How does an antibody grip a surface crowded with charge? The site on this BON domain-containing protein, from unclassified Elusimicrobiota, sets an arginine-rich helix beside a strand and loops, with acidic residues in between. Arginine can pair through its charged tip or pack along its stem, and a binder must also pay for stripping water from it.

Target sequence: MFKTRRILSALLLAGLALTAACTRNVQDEDLSDPAVKARIEAQLRGLPDLDMRYVSVDVNSGTATISGIVSTREQQRTIDRVARRTRGVEQVLNNLLIQE

Starting antibody Fv: VH: QVQLVQSGAEVKKPGSSVKVSCKASGYTFSLFYLHWVRQAPGQGLEWIGYIFALNDMDEYNQNFKDKATITADESTNTAYMELSSLRSEDTAFYFCARQRRELDYWGQGTTVTVSS VL: DIQLTQSPSSLSASVGDRVTMSCKSSQSDSDDDNINSSFAWYQQKPGKAPKLLIYWASRLQSGVPSRFSGSGSGTDFTLTISSLQPEDIATYYCHQDDDESTFGGGTKLEIK

Predicted complex (target, then binder):
Amino acid sequence: MFKTRRILSALLLAGLALTAACTRNVQDEDLSDPAVKARIEAQLRGLPDLDMRYVSVDVNSGTATISGIVSTREQQRTIDRVARRTRGVEQVLNNLLIQE
Amino acid sequence: QVQLVQSGAEVKKPGSSVKVSCKASGYTFSLFYLHWVRQAPGQGLEWIGYIFALNDMDEYNQNFKDKATITADESTNTAYMELSSLRSEDTAFYFCARQRRELDYWGQGTTVTVSS
Amino acid sequence: DIQLTQSPSSLSASVGDRVTMSCKSSQSDSDDDNINSSFAWYQQKPGKAPKLLIYWASRLQSGVPSRFSGSGSGTDFTLTISSLQPEDIATYYCHQDDDESTFGGGTKLEIK
């Protein structure tokens, strides 16, 4: 939980709002397979009209395998872009089939 | 050990088409995205599109949707890019590149010259 | 789509100098992690294909000399060469793939 009540020892009030987001992002992020998988899945749940019951995400050593069924080529591409842009993903294997 | 070898230089007339090849070796071709990038003389780099041979997924720069067609042949580990309705501004170096995280291996480039 | 603006367009420096060049994105995703995860620097020597130097904004590609480093986040990114060498004559391009893949216009580096 990154909104903890941890108290920063030194406060430079000018510009703190700009540095708060950067400070959160410069922490060592968890790049383990379960964490990367969870990141991908969280982003996919935000996509309109995607039924996650038919999409499976598996991550192994930075390789994300996306399997299942989608309705359109554009959904296939969008899921691919989401996975490729997720931090910790080195390669995407897109095994999505398009429902016809 | 990864290697991308492109076909040789082409000289074409306006209105014709050209097909450039990119033969891959040293990795499992169908499991990696292969991109095409162009560079006009004295200019910067411009992304054209990619092919993912495993499922024939492709995506194109909007400026190239009516210009370029990218295909792949898994039996020969070769990607192709066909440029149609060539114009003088299509004169450029054309590169293929493999993606792992980023474009980590590039072909040597193919010069396409369009002149009347 | 995201436009990348590099500055300066050309740069001249002496061997041994510390060199910096800038790349600015036209927009930042509301989550800075996305563009940082797709942000890279490439080196292109005359007559050659580009070569990947930096990926994920700050990670050094295998085989690239440690004098190269990348930094930045959000919309402002910097490539630094800590001590310029003669073989560093090249044009440097920034790149992102957070939205449709785009390259910056390049910074041409020459040695005095």

Every structure and binding outcome here is computed, and none is measured. Numbering is sequential along each chain. Antibody residues carry VH or VL, and unprefixed residues belong to the target. Each variant is compared with the parent, the best design so far.

At the start, VH meets the helix from Q76 to R84, the loop residue E90 and the strand from Q91 to N94. VL lies against R84, R85, R87 and G88.

## Edits in H2, L1 and L3

What do VH F52->T, VL S37->E and VL D98->V do together? Predicted binding is essentially unchanged, so the parent stays. VL E37 gains a salt bridge with R87, but VL V98 gives up the one with R85, and VH T52 loses the phenylalanine's packing on L93 and N94. The gains and losses may cancel.

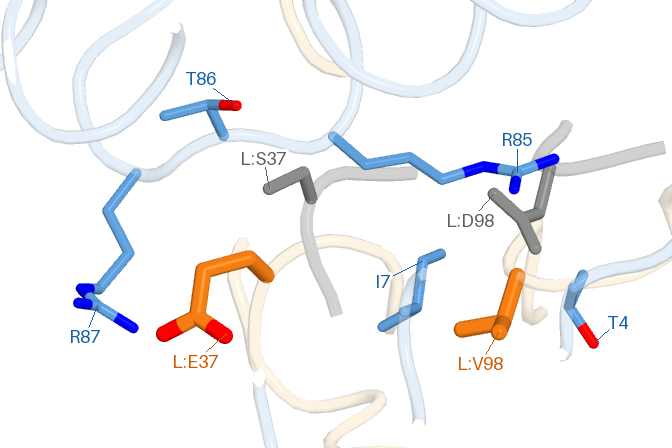
VL S37->E and VL D98->V near R85, T86 and R87, with old side chains gray, new ones orange and target residues blue. Here and below, any dashes link polar atoms that lie close in one sampled model; the text goes by what most predictions agree on, which may be fewer bonds.

## The H1 aromatics and VH 58

How do VH F32->V, VH Y33->F and VH D58->E fare? They are expected to reduce affinity sharply and are dropped. In the parent, VH F32 packs on Q91, VH Y33 hydrogen-bonds to D80, and VH D58 pairs with R77. The variant has no reliable pose, so although phenylalanine lacks the hydroxyl that suits D80, the cause remains open.

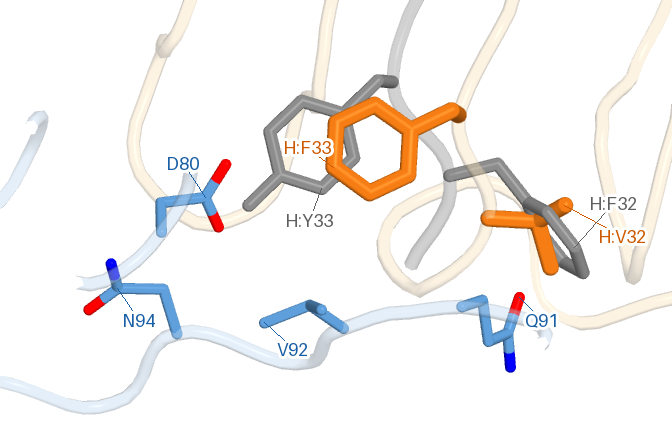
VH Y33->F and VH F32->V near D80, Q91, V92 and N94.

## VL 32 and 59

Do VL D32->Y and VL R59->E make a difference? Predicted binding is about the same, and neither is kept. VL E59 turns a like-charge approach to R87 into a salt bridge, while VL Y32 packs on R5, outside the main site. These contacts look favorable, so they leave the flat result unexplained.

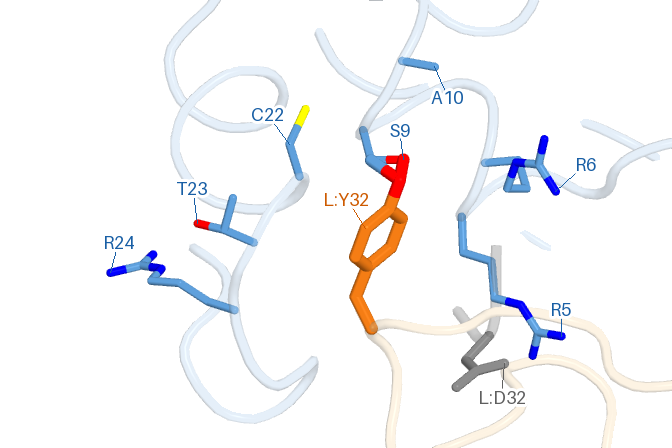
VL D32->Y near R5, R6 and S9, with the old binder laid onto the new pose.

## VH 55 and VL 37

What follows from VH N55->L with VL S37->D? Predicted binding is reduced, and the parent remains. VH N55 normally hydrogen-bonds to the backbone of N94, which a leucine side chain cannot do, and VL S37 rests on R87. The variant's placement is too uncertain to show which edit matters.

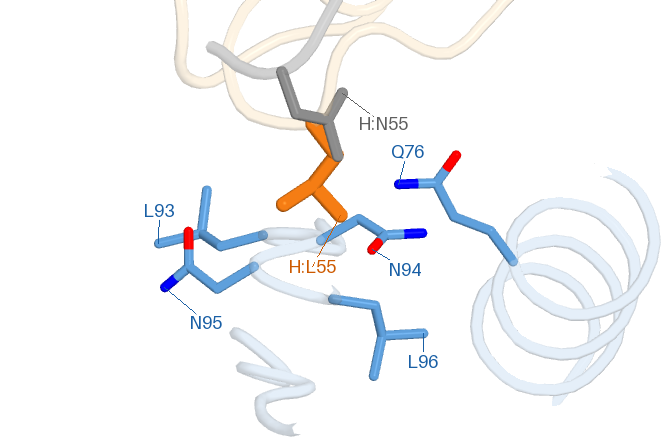
VH N55->L near L93, N94 and N95, with the variant laid onto the parent's pose.

## Neighbors in L1

What about VL D33->Y and VL N34->E? Predicted binding barely moves, so both are set aside. VL D33 sits near the similarly charged E29, and VL N34 grazes Q43 and R85. Neither replacement makes a lasting contact, and relieving that repulsion brings no evident net benefit.

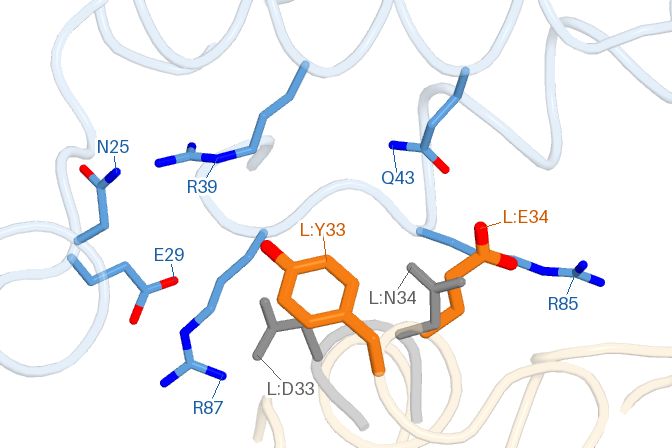
VL N34->E and VL D33->Y near E29, Q43, R85 and R87.

## The first loop of each chain

How does the design respond to VH L31->E, VL D31->N and VL N34->Y? This set is expected to enhance affinity and becomes the parent. VL Y34 packs on Q43 and hydrogen-bonds to it, where asparagine hardly reached. VH E31 keeps the leucine's contacts with Q91 and L93, and VL N31 only brushes Q43. The tyrosine's reach is a plausible reason, though no variant isolates it.

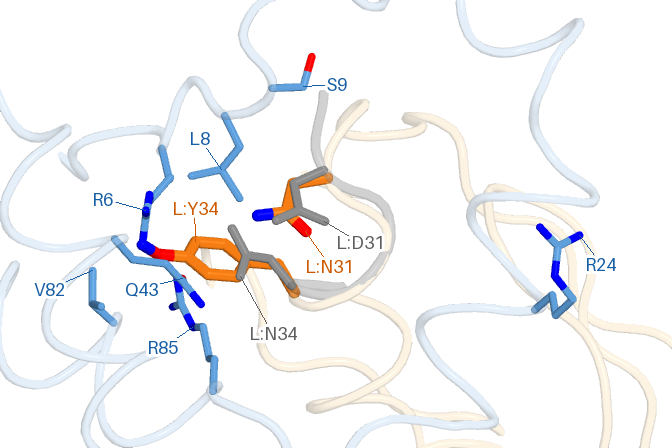
VL N34->Y and VL D31->N near Q43, V82 and R85.

## Isoleucines in H2

What happens with VH Y50->I and VH L54->I? Predicted binding is reduced, and both are discarded. The original residues only skim the target, VH Y50 at D80 and R84, and VH L54 at N94 and N95. VH I50 now packs on R84, but VH I54 has no steady contact, the pose shifts, and VH E31 loses its backbone hydrogen bond to Q91. These branched side chains may alter how the loop seats.

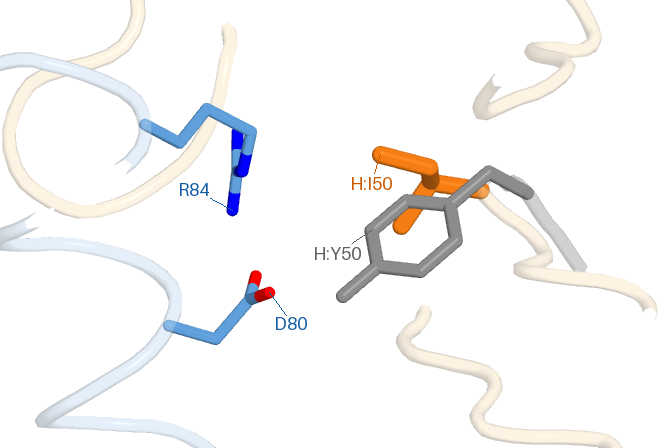
VH Y50->I beside D80 and R84.

## Arginine in H1

What does VH Y33->R do alone? Predicted binding is improved, and the edit is carried forward. The tyrosine's hydrogen bond to D80 becomes a salt bridge, and VH R33 also hydrogen-bonds to the backbone of V92 while still packing on R84. Linking helix and strand in this way apparently outweighs the nearby positive charge of R84. Elsewhere, VL D32 and VL Y34 gain backbone hydrogen bonds to R87.

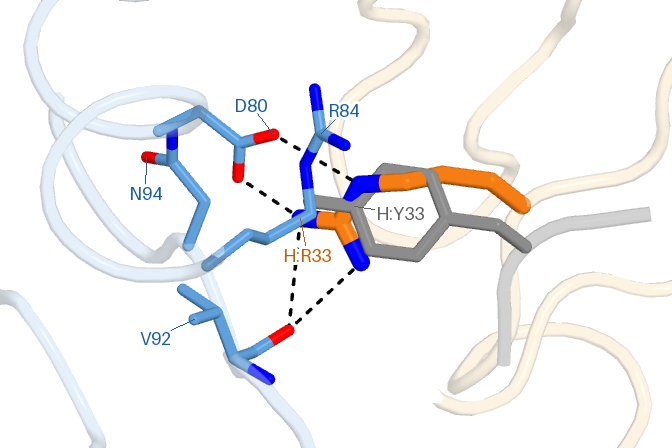
VH Y33->R among D80, R84, V92 and N94.

## Alanine in L1

Does VL S37->A matter? It leaves predicted binding unchanged and is not kept. The serine barely meets R85, whereas the alanine packs on R87 in a shifted pose. VH E59 gains a salt bridge with R84, but VH loses hydrogen bonds to Q91, N94 and R73. The serine hydroxyl seems dispensable.

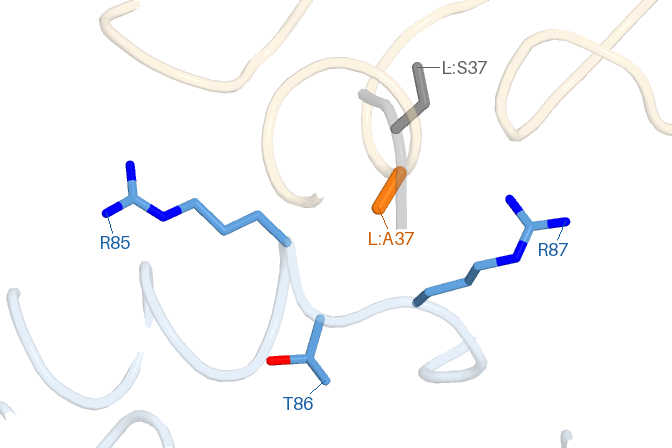
VL S37->A near R85, T86 and R87, with the old binder laid onto the new pose.

## VH 58 with VL 34 and 99

What comes of VH D58->G, VL Y34->F and VL D99->E? Predicted binding holds level, and the parent stays. VH G58 loses the salt bridge with R77 but keeps the backbone hydrogen bond. VL F34 still packs on Q43, and VL E99 remains marginal near R81. Neither the VH 58 charge nor the VL 34 hydroxyl appears essential in this combination.

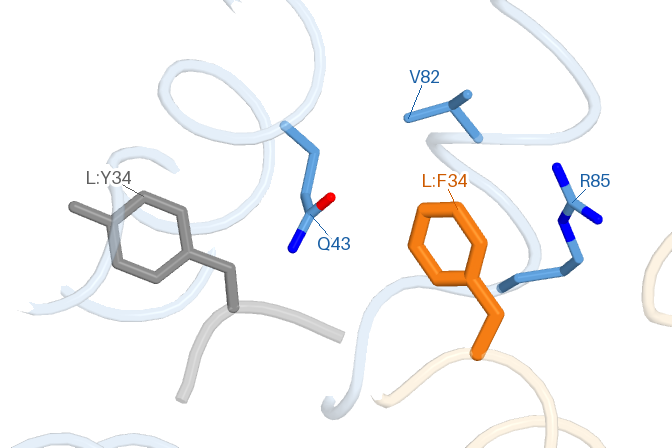
VL Y34->F near Q43, V82 and R85, with the old binder laid onto the new pose.

## Leucine, tryptophan and arginine

How do VH N55->L, VL Y34->W and VL D99->R fare? Predicted binding is greatly reduced, and none is retained. VH L55 replaces hydrogen bonds to N94 with packing, and VL R99 brings positive charge close to R81. VL W34 keeps contact with Q43 and R87, but VH R33 loses its bond to V92. Both variants carrying VH L55 fall behind, which suggests a need for a polar group there, although each includes other edits.

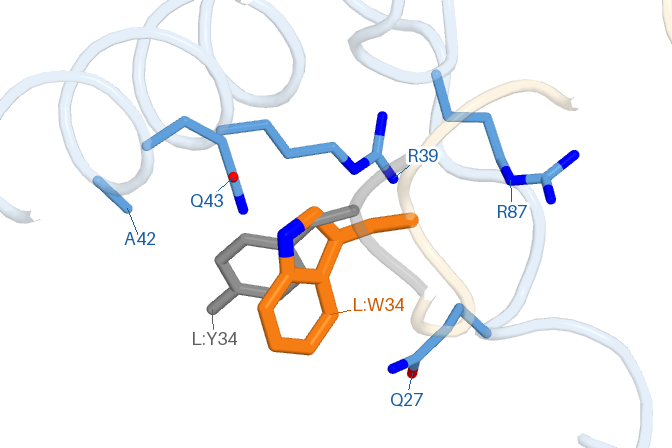
VL Y34->W near R39, A42, Q43 and R87.

## The third loop of each chain

What is the effect of VH Q99->E with VL D98->Y? The pair is expected to enhance affinity and forms the new parent. VH E99 makes a salt bridge with R84, which glutamine only brushed. VL Y98 trades a salt bridge with R85 for packing and a backbone hydrogen bond. Either edit could drive the gain, which comes despite lost VH hydrogen bonds to Q91, N94 and R73.

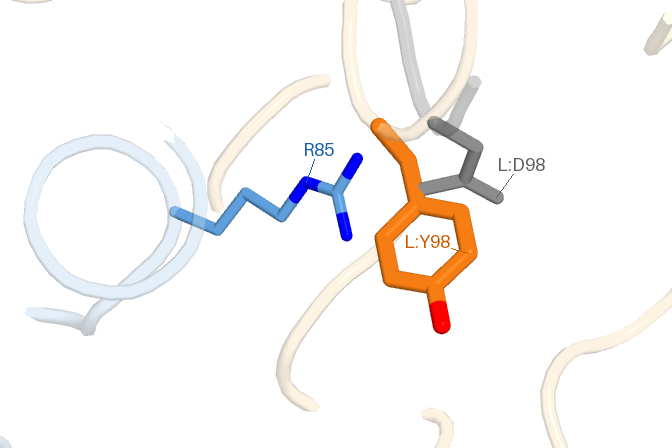
VL D98->Y beside R85.

## A longer acid in L1

Does VL D32->E change anything? Predicted binding is unchanged, so the parent stands. Neither acid holds a steady contact with the target, and new packing of VL Y34 on T86 brings no clear benefit.

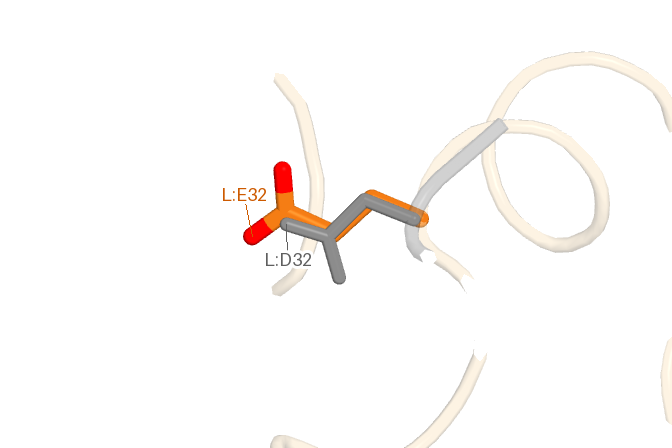
VL D32->E, with no target residue close enough to be drawn.

## VL 32 and 97

What if VL D32->E comes with VL D97->F? Predicted binding is improved, and both edits go forward. VL E32 again has no steady partner. VL F97 replaces a salt bridge to R84 with packing on R81 and R84, while VL D99 gains a salt bridge with R85. Since VL D32->E alone is neutral, the phenylalanine probably deserves the credit. With VH E99 already pairing with R84, a ring against the arginines may be more useful than another acid.

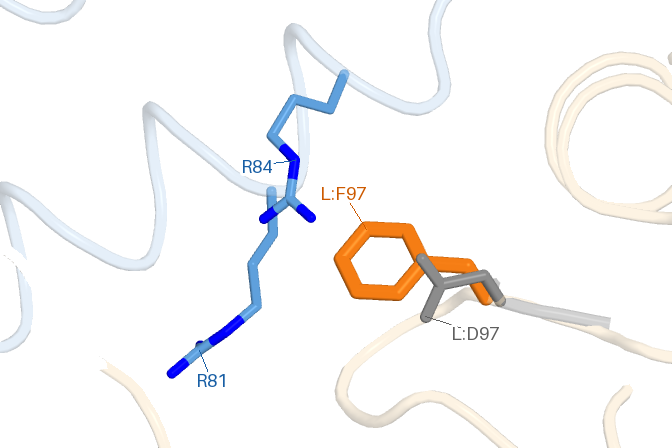
VL D97->F beside R81 and R84.

## Rearranging VL side chains

What results from VL S37->E, VL Y98->D and VL D99->Y? They are expected to reduce affinity and are dropped. VL D98 regains its salt bridge with R85 at the expense of the ring's packing, and VL Y99 leaves R85 for R81. VL E37 hydrogen-bonds to the target backbone but approaches the acidic E29. VL F97 also loses its packing on R84, so several changes could share the cost.

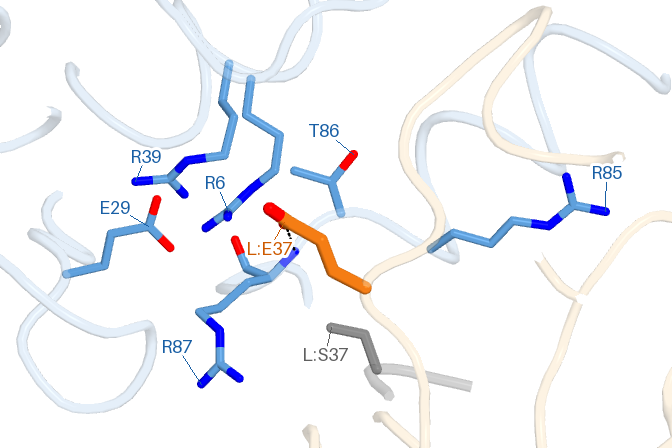
VL S37->E near E29, R85, T86 and R87.

## VH 33 and 50

How does VH R33->Y fare with VH Y50->M? Predicted binding falls steeply, and the parent is retained. VH Y33 hydrogen-bonds to D80 but cannot supply the salt bridge, and the bond to V92 disappears. VH M50 packs on R84, while VH F52 loses its packing on N94. This fits the earlier advantage of arginine, though the methionine may add to the loss.

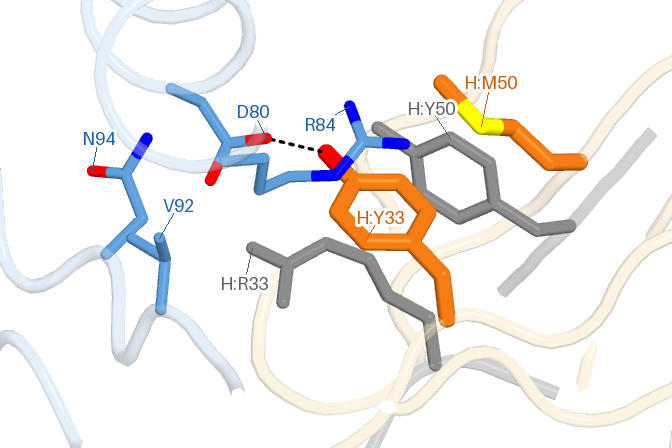
VH R33->Y and VH Y50->M near D80, R84, V92 and N94.

## VH 33 and 57 with VL 33

What do VH R33->M, VH M57->D and VL D33->H bring? Predicted binding is reduced, so all are discarded. In a different pose, VH M33 packs on R81 and no longer holds D80 or V92. VH D57 pairs with R81, but of the methionine's packing on Q76, R77, D80 and N94, only that on R77 survives. VL H33 exchanges a salt bridge with R87 for contact with Q43. Losing the VH links between helix and strand may explain the rearrangement.

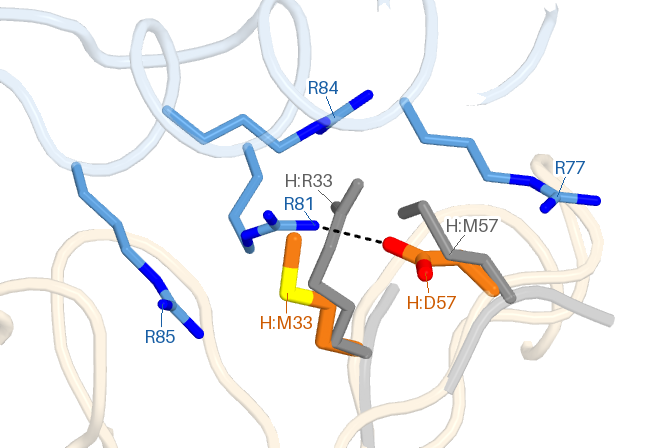
VH M57->D and VH R33->M near R77, R81 and R84, with the old binder laid onto the new pose.

## VH 54 and VL 99

What happens with VH L54->S and VL D99->Y? Predicted binding is much the same, and the parent stays. VH S54 loses packing on L93, and VL Y99 gives up the salt bridge with R85, only grazing it and R81. Those contacts therefore seem secondary.

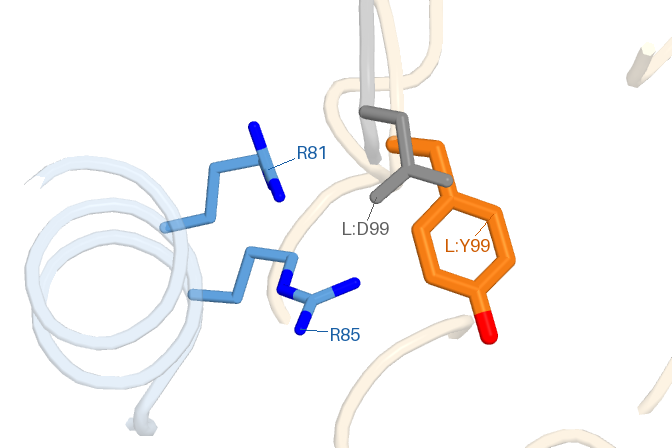
VL D99->Y near R81 and R85.

## What this target wants

The best design carries VH L31->E, VH Y33->R, VH Q99->E, VL D31->N, VL D32->E, VL N34->Y, VL D97->F and VL D98->Y. Its predicted binding is greatly improved over the start, and its interface is modelled with confidence.

Final sequences: VH: QVQLVQSGAEVKKPGSSVKVSCKASGYTFSEFRLHWVRQAPGQGLEWIGYIFALNDMDEYNQNFKDKATITADESTNTAYMELSSLRSEDTAFYFCARERRELDYWGQGTTVTVSS VL: DIQLTQSPSSLSASVGDRVTMSCKSSQSDSNEDYINSSFAWYQQKPGKAPKLLIYWASRLQSGVPSRFSGSGSGTDFTLTISSLQPEDIATYYCHQFYDESTFGGGTKLEIK

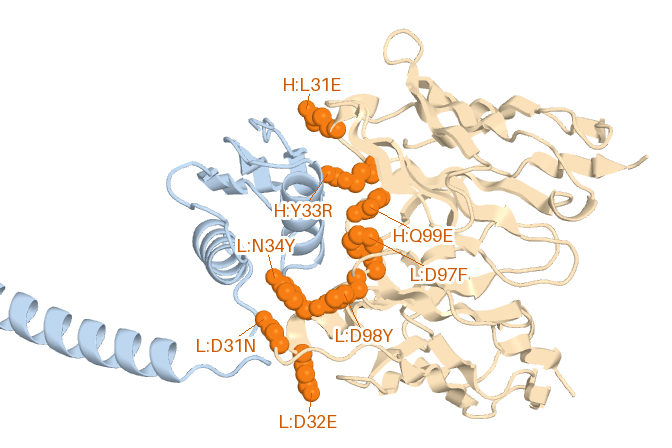
The final complex, with the target pale blue, the binder pale orange and side chains that differ from the start as orange spheres.

The predictions favor a mixture of paired charges and aromatic packing. The clearest preference is arginine at VH 33, reaching both D80 and the V92 backbone. Along the helix, they favor phenylalanine at VL 97 against R81 and R84 and, on evidence from combined edits, an acid at VH 99 for R84 and tyrosine at VL 98 for R85. Tyrosine or phenylalanine at VL 34 suits Q43.

The best design also retains VH N55 for hydrogen bonding to N94 and VH M57 for broad packing across helix and strand. VH R100 and VH R101 pair with E90 and VH E59 with R81, but these positions are untested.

The predictions argue against removing VH R33 and, less directly, against leucine at VH 55, replacing VH Y50, or a positive charge at VL 99 beside R81. They also caution against answering every target arginine with an acid, since several variants gain salt bridges without improving predicted binding.